A nanobody against a bacterial Toll/interleukin-1 receptor domain

Let's begin with the surface our nanobody covers: a short helical stretch, some neighboring strand residues, and a loop carrying a proline and a phenylalanine, with acidic side chains scattered among them. It belongs to a Toll/interleukin-1 receptor domain-containing protein from Pseudomonadota.

Here is the target: MAILLDTLSTYSTRFSKSANNYNFTLRPKKVFLCHSHRDSQYVEGFIQLLKEENIEVYVDWQDETMPEKPNRETASKIQQKIQEADYFFFLATPNSVKSRWCPWEIGYADGVKKYESIFIIPTQDKYGTYYGNEYLELYQMIDRSSKGNLCFWKPFEEYGKLLVSLKY

And the starting nanobody: QVKLEESGGGLVQAGRSLRLSCAASEHLLNFWVMGWFRQAPGKERESVAVIFRVGGRTSYADSVKGRFTISRDNAKKTLYLQMNSLKPEDTAVYYCAAQRSSRDRSVSWGQGTQVTVSS

In silico complex, binder last:
């Protein structure tokens, strides 16, 4: 089941920027979260959802050194962050699927990262519209199992693995 | 419903080579991922090699890296597994598999071809 956008909105109400203190002793997984700049609430909701599932991730949009607008310097910094991350996640929303920048980031990630580190997070709005279109279906997905757990599915696997188990 | 038919199995001496073929009833580009699996007697089926539609990327089990090569011929609708430097532990029934998309988790399987590697 895709994550409902309203669920992300609800989680965002518990999000606190000052409370996002990464524990470097435990070295959380670094995630580059590809998203639309128009989706800050959904991004905050997703980070909070992962935190409540005991999944600690570093997300790129919180990096104060990121340039504000796309240009050659921004592209170079994004490419560096994608290469450095342990995982590449794409949050598929109405805004991000219409973005021209996000497909470029996916294409770069596909070129430089192992397939196993690339994931699509499909979402669904309150009208039942699903965001995770045909080309995104070429990548592994993070969604909910029939029991409501956040899972990912590897190629050819019948059963999902709990997202908390994600590693090399 | 795609039909997958394996061929090229048989008895082969250790250290020799064998090439498996998997003929598909439709274009290989219809699948986001195709692969070869094997099942030895008394063991669970395991992934051997996977090839993705995007970029033609491949992935291999550690036990076969450097010895096996997965490839495809889109014009012939055929998936291949080149198996070099065969070992007795490679003895298994080998299956071709295909999956259309990551959203549709159903898998199409071939009926399998026996590979037996003698010492």
């Amino acid at each position: 089941m895709a994550i409902l956008l309203d669920t992300l909105s609800t989680y965002s109400t518990r999000f606190s920027k000052s409370a996002n203190n990464y524990n470097f002793t435990l070295r959380p997984k670094k995630v580059f979260l590809c998203h639309s700049h128009r989706d800050s609430q959904y991004v905050e909701g997703f980070i909070q959802l992962l935190k409540e599932e005991n999944i600690e991730v570093y997300v790129d949009w919180q990096d104060e050194t990121m340039p504000e607008k796309p240009n050659r310097e921004t592209a170079s910094k994004i490419q560096q962050k994608i290469q450095e991350a342990d995982y590449f996640f794409f949050l598929a929303t109405p805004n991000s699927v219409k973005s021209r920048w996000c497909p470029w980031e996916i294409g770069y990630a596909d070129g430089v990262k192992k397939y196993e580190s690339i994931f699509i997070i499909p979402t669904q709005d309150k009208y039942g519209t699903y965001y995770g279109n045909e080309y995104l279906e070429l990548y592994q997905m993070i969604d909910r199992s029939s029991k409501g757990n956040l899972c990912f599915w590897k190629p050819f696997e019948e059963y999902g693995k709990l997202l908390v188990s994600l590693k090399y | 419903q795609v039909k997958l038919e394996e061929s090229g199995g048989g008895l082969v001496q250790a250290g020799r080579s064998l090439r498996l073929s998997c003929a598909a009833s439709e274009h290989l580009l219809n699948f986001w991922v195709m692969g070869w699996f094997r099942q030895a007697p008394g063991k669970e089926r395991e992934s051997v090699a996977v090839i993705f539609r995007v970029g033609g990327r491949t992935s291999y089990a550690d036990s076969v890296k450097g010895r096996f090569t997965i490839s495809r011929d889109n014009a012939k609708k055929t998936l291949y597994l080149q198996m070099n430097s065969l070992k007795p532990e490679d003895t298994a029934v080998y299956y071709c598999a295909a999956q259309r998309s990551s959203r549709d988790r159903s898998v199409s399987w071939g009926q399998g071809t026996q590979v037996t590697v003698s010492s």

Every structure and binding outcome here is computed, not measured. Numbering runs sequentially along each chain, without an antibody scheme.

At the start, the binder's Val33, Phe37, Val50, Ala97, Gln99 and Val107 surround target Phe156. Its Arg57, Arg103 and Arg105 form salt bridges with target Asp110, Glu137 and Asp143, respectively. Each mutant carries substitutions in the best binder so far, which we call the parent sequence.

1. The model says that arginine 53 to tyrosine, arginine 57 to lysine, alanine 97 to tryptophan and serine 101 to phenylalanine together greatly weaken the interface. No reliable pose emerges. Tryptophan may crowd target Phe156, where alanine fits, but we cannot separate the substitutions.

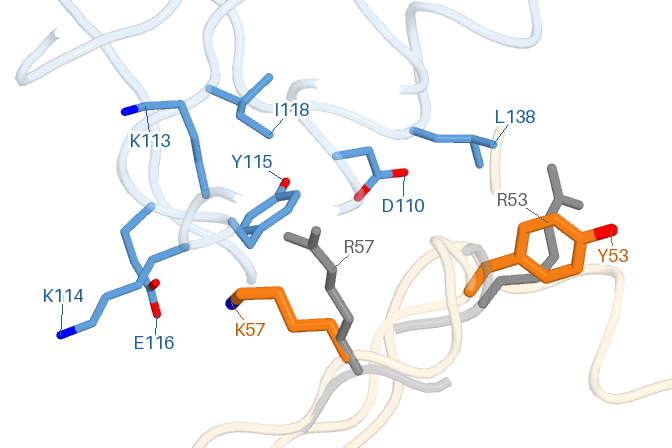
Lys57 and Tyr53 overlaid on the parent pose near target Asp110 and Leu138, with old side chains gray, new ones orange and target residues blue. Only one of the repeated predictions is pictured each time, with dashes for its possible hydrogen bonds; the text follows the consensus of the predictions, so the two can differ.

2. We try glycine 35 to aspartate, serine 102 to phenylalanine, arginine 103 to lysine and arginine 105 to glutamine; predicted binding drops sharply. The model cannot place this mutant confidently. Plausibly, it suffers from a charge beside target Phe156 and from losing the salt bridge to Asp143.

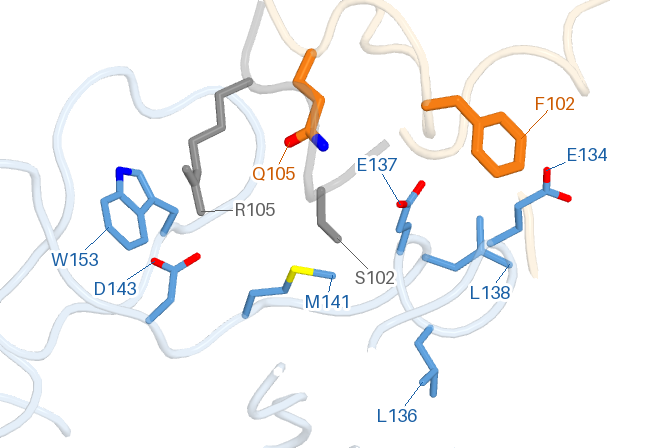
Gln105 and Phe102 overlaid on the parent pose, with target Glu137, Asp143 and Trp153.

3. With serine 59 to glycine, alanine 97 to proline, arginine 103 to threonine and valine 107 to alanine, the complex is likely about as tight as before. Pro97 and Ala107 still meet target Phe156. Thr103 gives up the Glu137 salt bridge, while binder Arg53 gains a hydrogen bond to that glutamate's backbone, perhaps compensating. We keep the parent sequence.

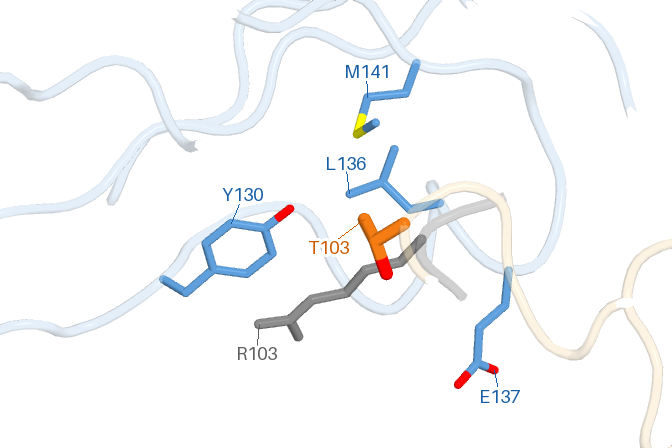
Arginine 103 to threonine, with target Leu136, Glu137 and Met141.

4. Arginine 57 to glycine with serine 102 to tyrosine is flagged for a possible affinity loss. Glycine cannot keep the salt bridge to target Asp110, and tyrosine might disturb serine's hydrogen bonds to the Glu137 and Tyr139 backbones, though the new pose is uncertain.

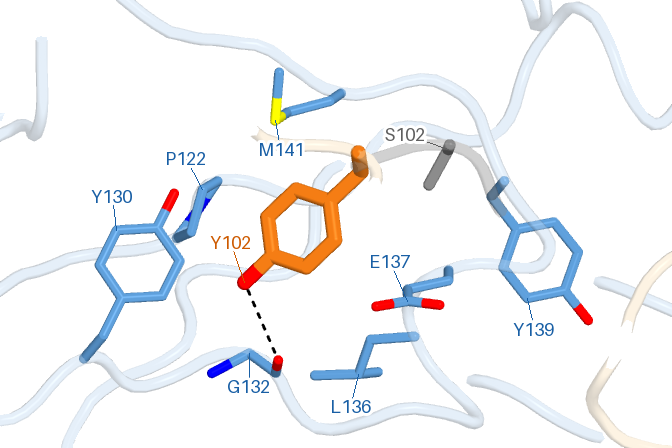
Serine 102 to tyrosine, with target Tyr130, Glu137 and Tyr139.

5. According to the model, alanine 98 to lysine with glutamine 99 to isoleucine severely weakens the interface, leaving no trustworthy pose. Gln99, in CDR3, lies against target Phe156 and hydrogen-bonds to its backbone. An isoleucine side chain cannot make that bond, which may contribute.

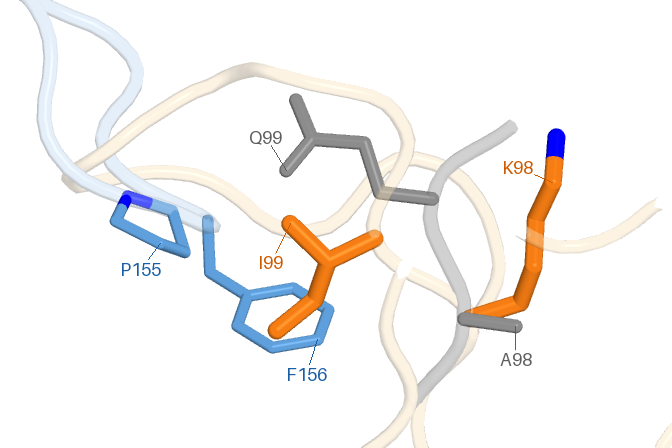
Ile99 and Lys98 overlaid on the parent pose, with target Pro155 and Phe156.

6. We try glycine 35 to valine; binding falls steeply, per the model, and no dependable pose remains. Gly35 only grazes target Phe156, so its value probably lies in the room it leaves for the ring.

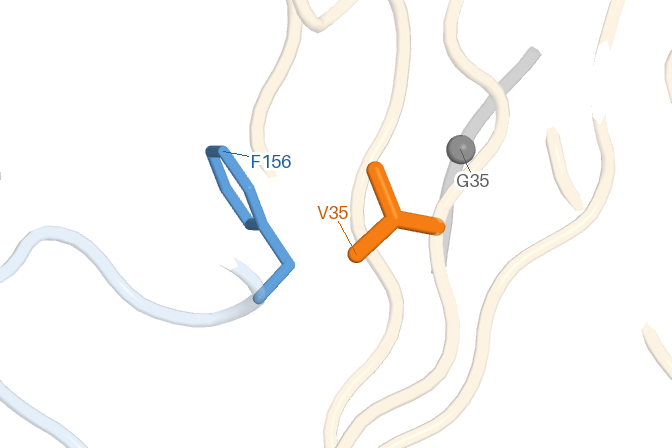
Glycine 35 to valine, with target Phe156.

7. With tryptophan 32 to methionine, glycine 35 to tyrosine, arginine 53 to methionine and arginine 103 to tyrosine, the complex is likely far looser. Its geometry is unresolved. Filling position 35 again could be enough, although the arginine that pairs with target Glu137 also goes.

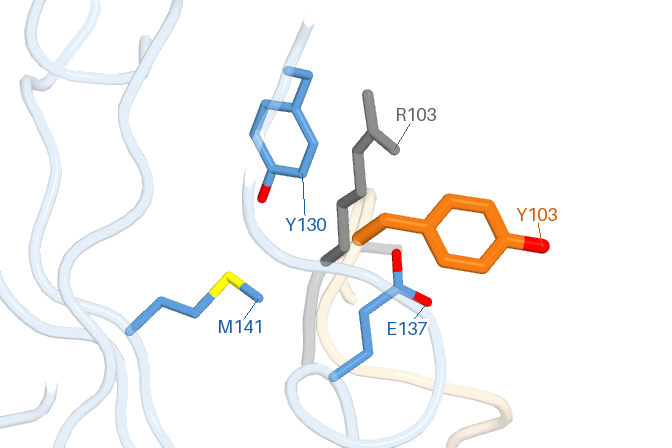
Tyr103 overlaid on the parent pose, with target Tyr130, Glu137 and Met141.

8. Phenylalanine 52 to leucine with glutamine 99 to leucine is flagged for a possible large affinity loss. We get no convincing pose. The mutant lacks both the ring against target Tyr115 and Pro155 and the amide that bonds to the Phe156 backbone; either could matter.

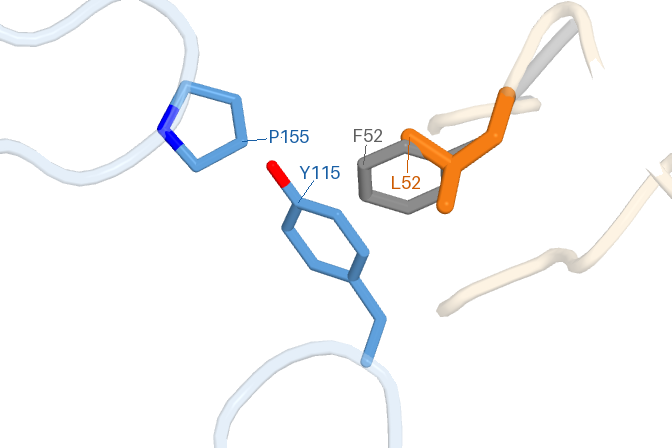
Leu52 overlaid on the parent pose, with target Tyr115 and Pro155.

9. The model says tryptophan 32 to phenylalanine greatly strengthens the interface. In CDR1, tryptophan touches target Tyr115, Leu138 and Pro155; phenylalanine keeps Pro155 and meets Glu137 as the pose shifts. Binder Arg53 gains a salt bridge to Glu137, Phe52 moves from Tyr115 to Leu138, and Val54 reaches Glu134. Removing the broad indole may let the binder settle differently. This becomes the parent sequence.

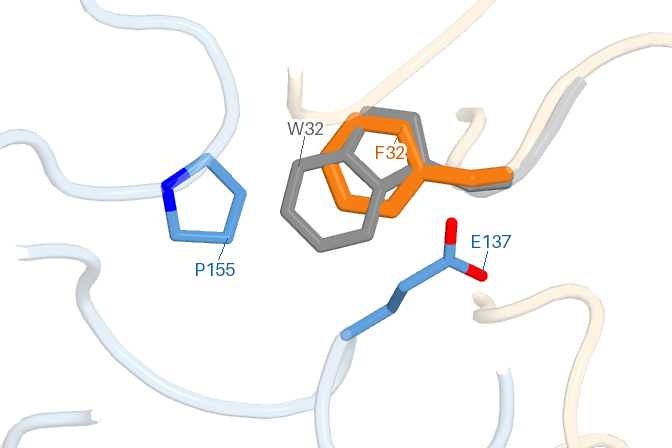
Tryptophan 32 to phenylalanine, the old binder overlaid on the new pose, with target Glu137 and Pro155.

10. We try phenylalanine 32 to methionine, phenylalanine 52 to aspartate, arginine 57 to tryptophan and serine 102 to tyrosine; modelled binding drops heavily. Tyr102 touches more of the target, but Asp52 trades nonpolar contacts for a probably repulsive position near target Glu137. Met32 loses Pro155, and the salt bridges to Asp110 and Asp143 disappear.

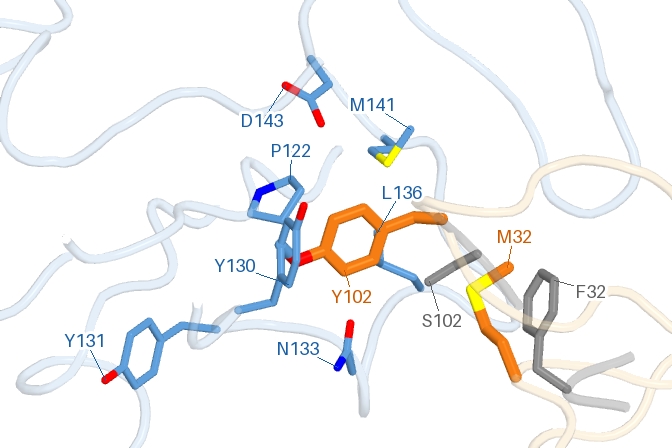
The Tyr102 and Met32 substitutions, with target Tyr130, Asn133, Leu136 and Met141.

11. With phenylalanine 52 to isoleucine, the complex is likely looser than with the parent sequence. This CDR2 residue keeps target Pro155 but exchanges Leu138 for Tyr115. A flat ring seems to span this patch better than a branched chain.

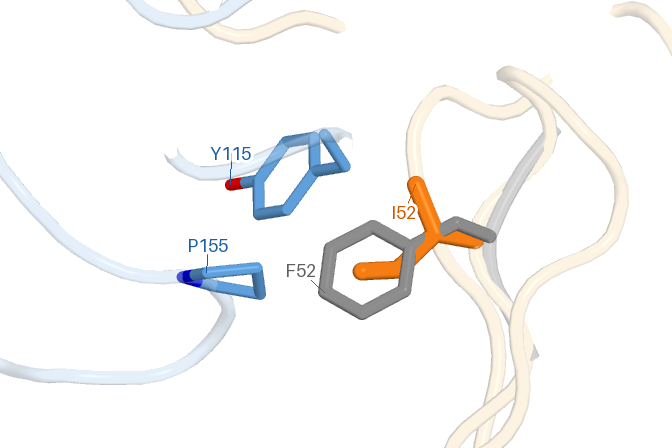
Phenylalanine 52 to isoleucine, the old binder overlaid on the new pose, with target Tyr115 and Pro155.

12. Phenylalanine 52 to lysine, serine 102 to arginine, arginine 103 to leucine and serine 106 to isoleucine raise a flag for a possible major affinity loss. Arg102 adds hydrogen bonds to the target backbone at Leu136, Tyr139 and Gln140, and Lys52 bonds to that of Leu138. Losing the ring against Pro155 may outweigh these gains.

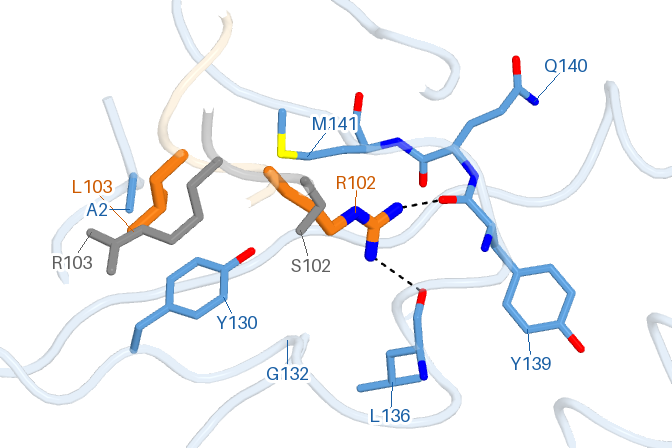
The Arg102 and Leu103 substitutions, with target Tyr130, Leu136, Tyr139 and Gln140.

13. In the model, phenylalanine 32 to arginine with valine 107 to isoleucine strengthens the interface. Arg32 still rests against target Glu137 and Pro155, and adds hydrogen bonds to the Glu137 and Tyr139 backbones. Ile107 keeps target Phe156 and reaches Glu158, bonding to it through the binder's backbone. Either substitution could be responsible, and both enter the parent sequence.

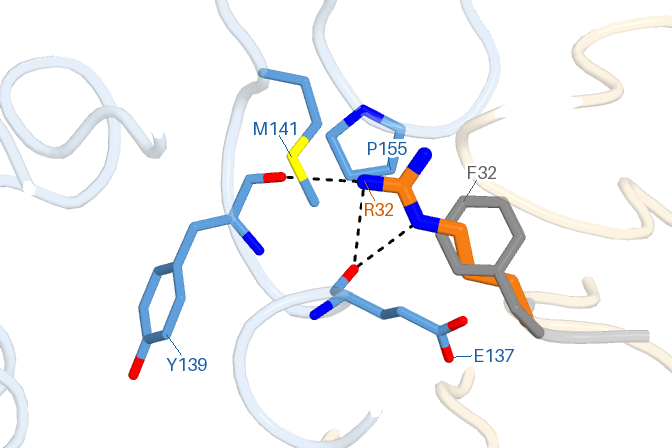
Phenylalanine 32 to arginine, with target Glu137, Tyr139 and Pro155.

14. We try glycine 35 to glutamate, alanine 98 to valine, arginine 105 to tryptophan and serine 106 to alanine; predicted binding plunges. Without a credible pose, we can only suspect crowding at target Phe156 and the missing salt bridge to Asp143.

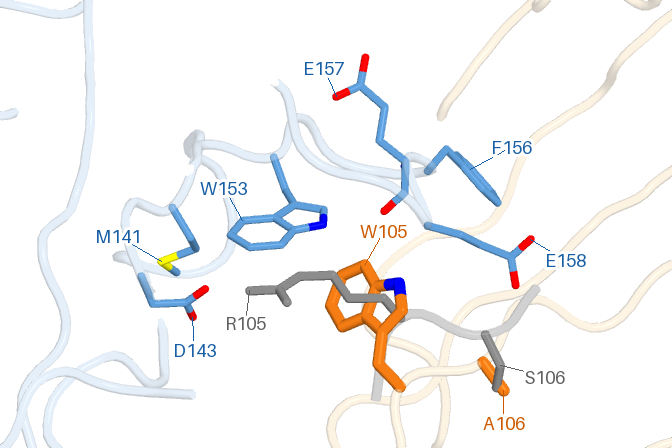
Trp105 and Ala106 overlaid on the parent pose, with target Asp143, Trp153 and Glu158.

15. With arginine 57 to valine, serine 101 to glycine, serine 102 to proline and serine 106 to tyrosine, the complex is likely tighter. Val57 keeps target Leu138 but loses the Asp110 salt bridge; Pro102 keeps Met141 but loses a hydrogen bond to Tyr130. Gly101 makes no lasting contact, and Tyr106 only brushes Glu158. The contacts don't explain the gain, though glycine and proline might favor a suitable CDR3 shape. This becomes the parent sequence.

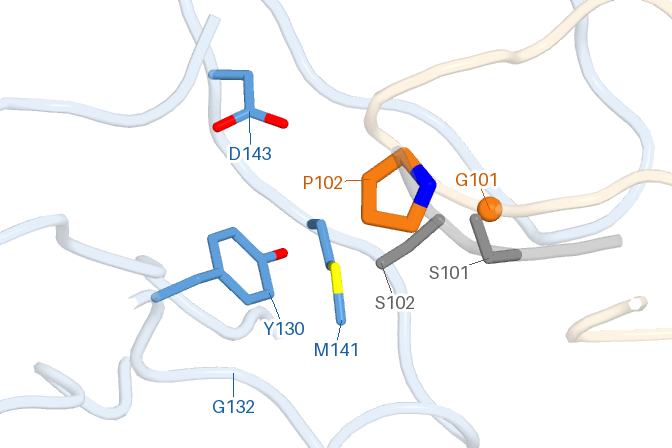
The Pro102 and Gly101 substitutions, with target Tyr130 and Met141.

16. Arginine 32 to lysine, arginine 53 to histidine, alanine 98 to leucine and isoleucine 107 to leucine are flagged for a possible steep affinity loss. The binder's placement is unclear. Lysine may not reproduce arginine's bonds to the target backbone, and histidine, mostly neutral, is a poor salt-bridge partner for target Glu137.

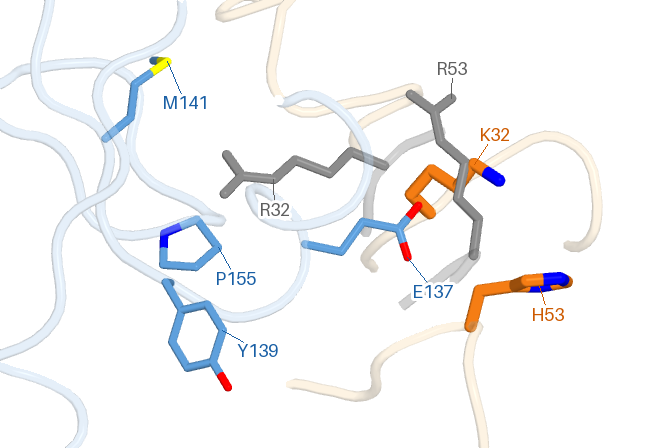
Lys32 and His53 overlaid on the parent pose, with target Glu137, Tyr139 and Pro155.

Our best design is therefore mutant 15, which also carries Arg32 and Ile107. Its interface is confidently modelled, and it is predicted to bind far better than the start.

Here is its sequence: QVKLEESGGGLVQAGRSLRLSCAASEHLLNFRVMGWFRQAPGKERESVAVIFRVGGVTSYADSVKGRFTISRDNAKKTLYLQMNSLKPEDTAVYYCAAQRGPRDRYISWGQGTQVTVSS

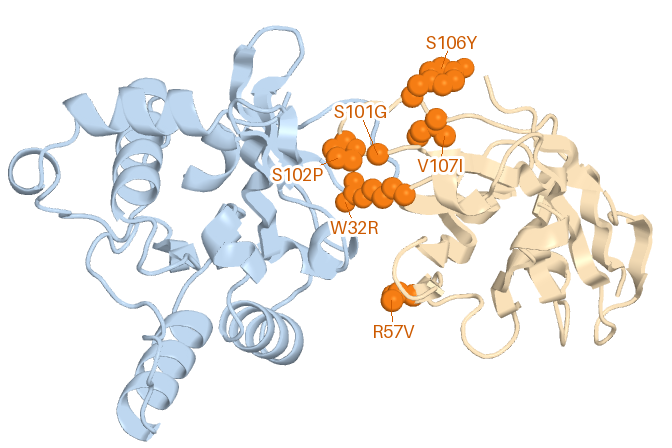
The final complex, target pale blue and binder pale orange, with side chains that differ from the start as orange spheres.

So what does this target want? The predictions favor a largely nonpolar pocket for its Phe156, built from binder Val33, Phe37, Val50, Ala97 and Ile107, with Gly35 leaving room and Gln99 bonding to the target backbone. They favor an aromatic ring at binder position 52, across target Leu138 and Pro155. Around that core, the preferred design uses arginines: Arg32 for the Glu137 and Tyr139 backbones, Arg53 for the charge of Glu137, and Arg105 for Asp143. The salt bridge to target Asp110 appears dispensable.

The predictions argue most directly against a side chain at binder position 35, tryptophan at 32 and giving up the ring at 52. Enlarging Ala98 or replacing Gln99 or Arg105 also looks risky, although we see those substitutions only in combination with others.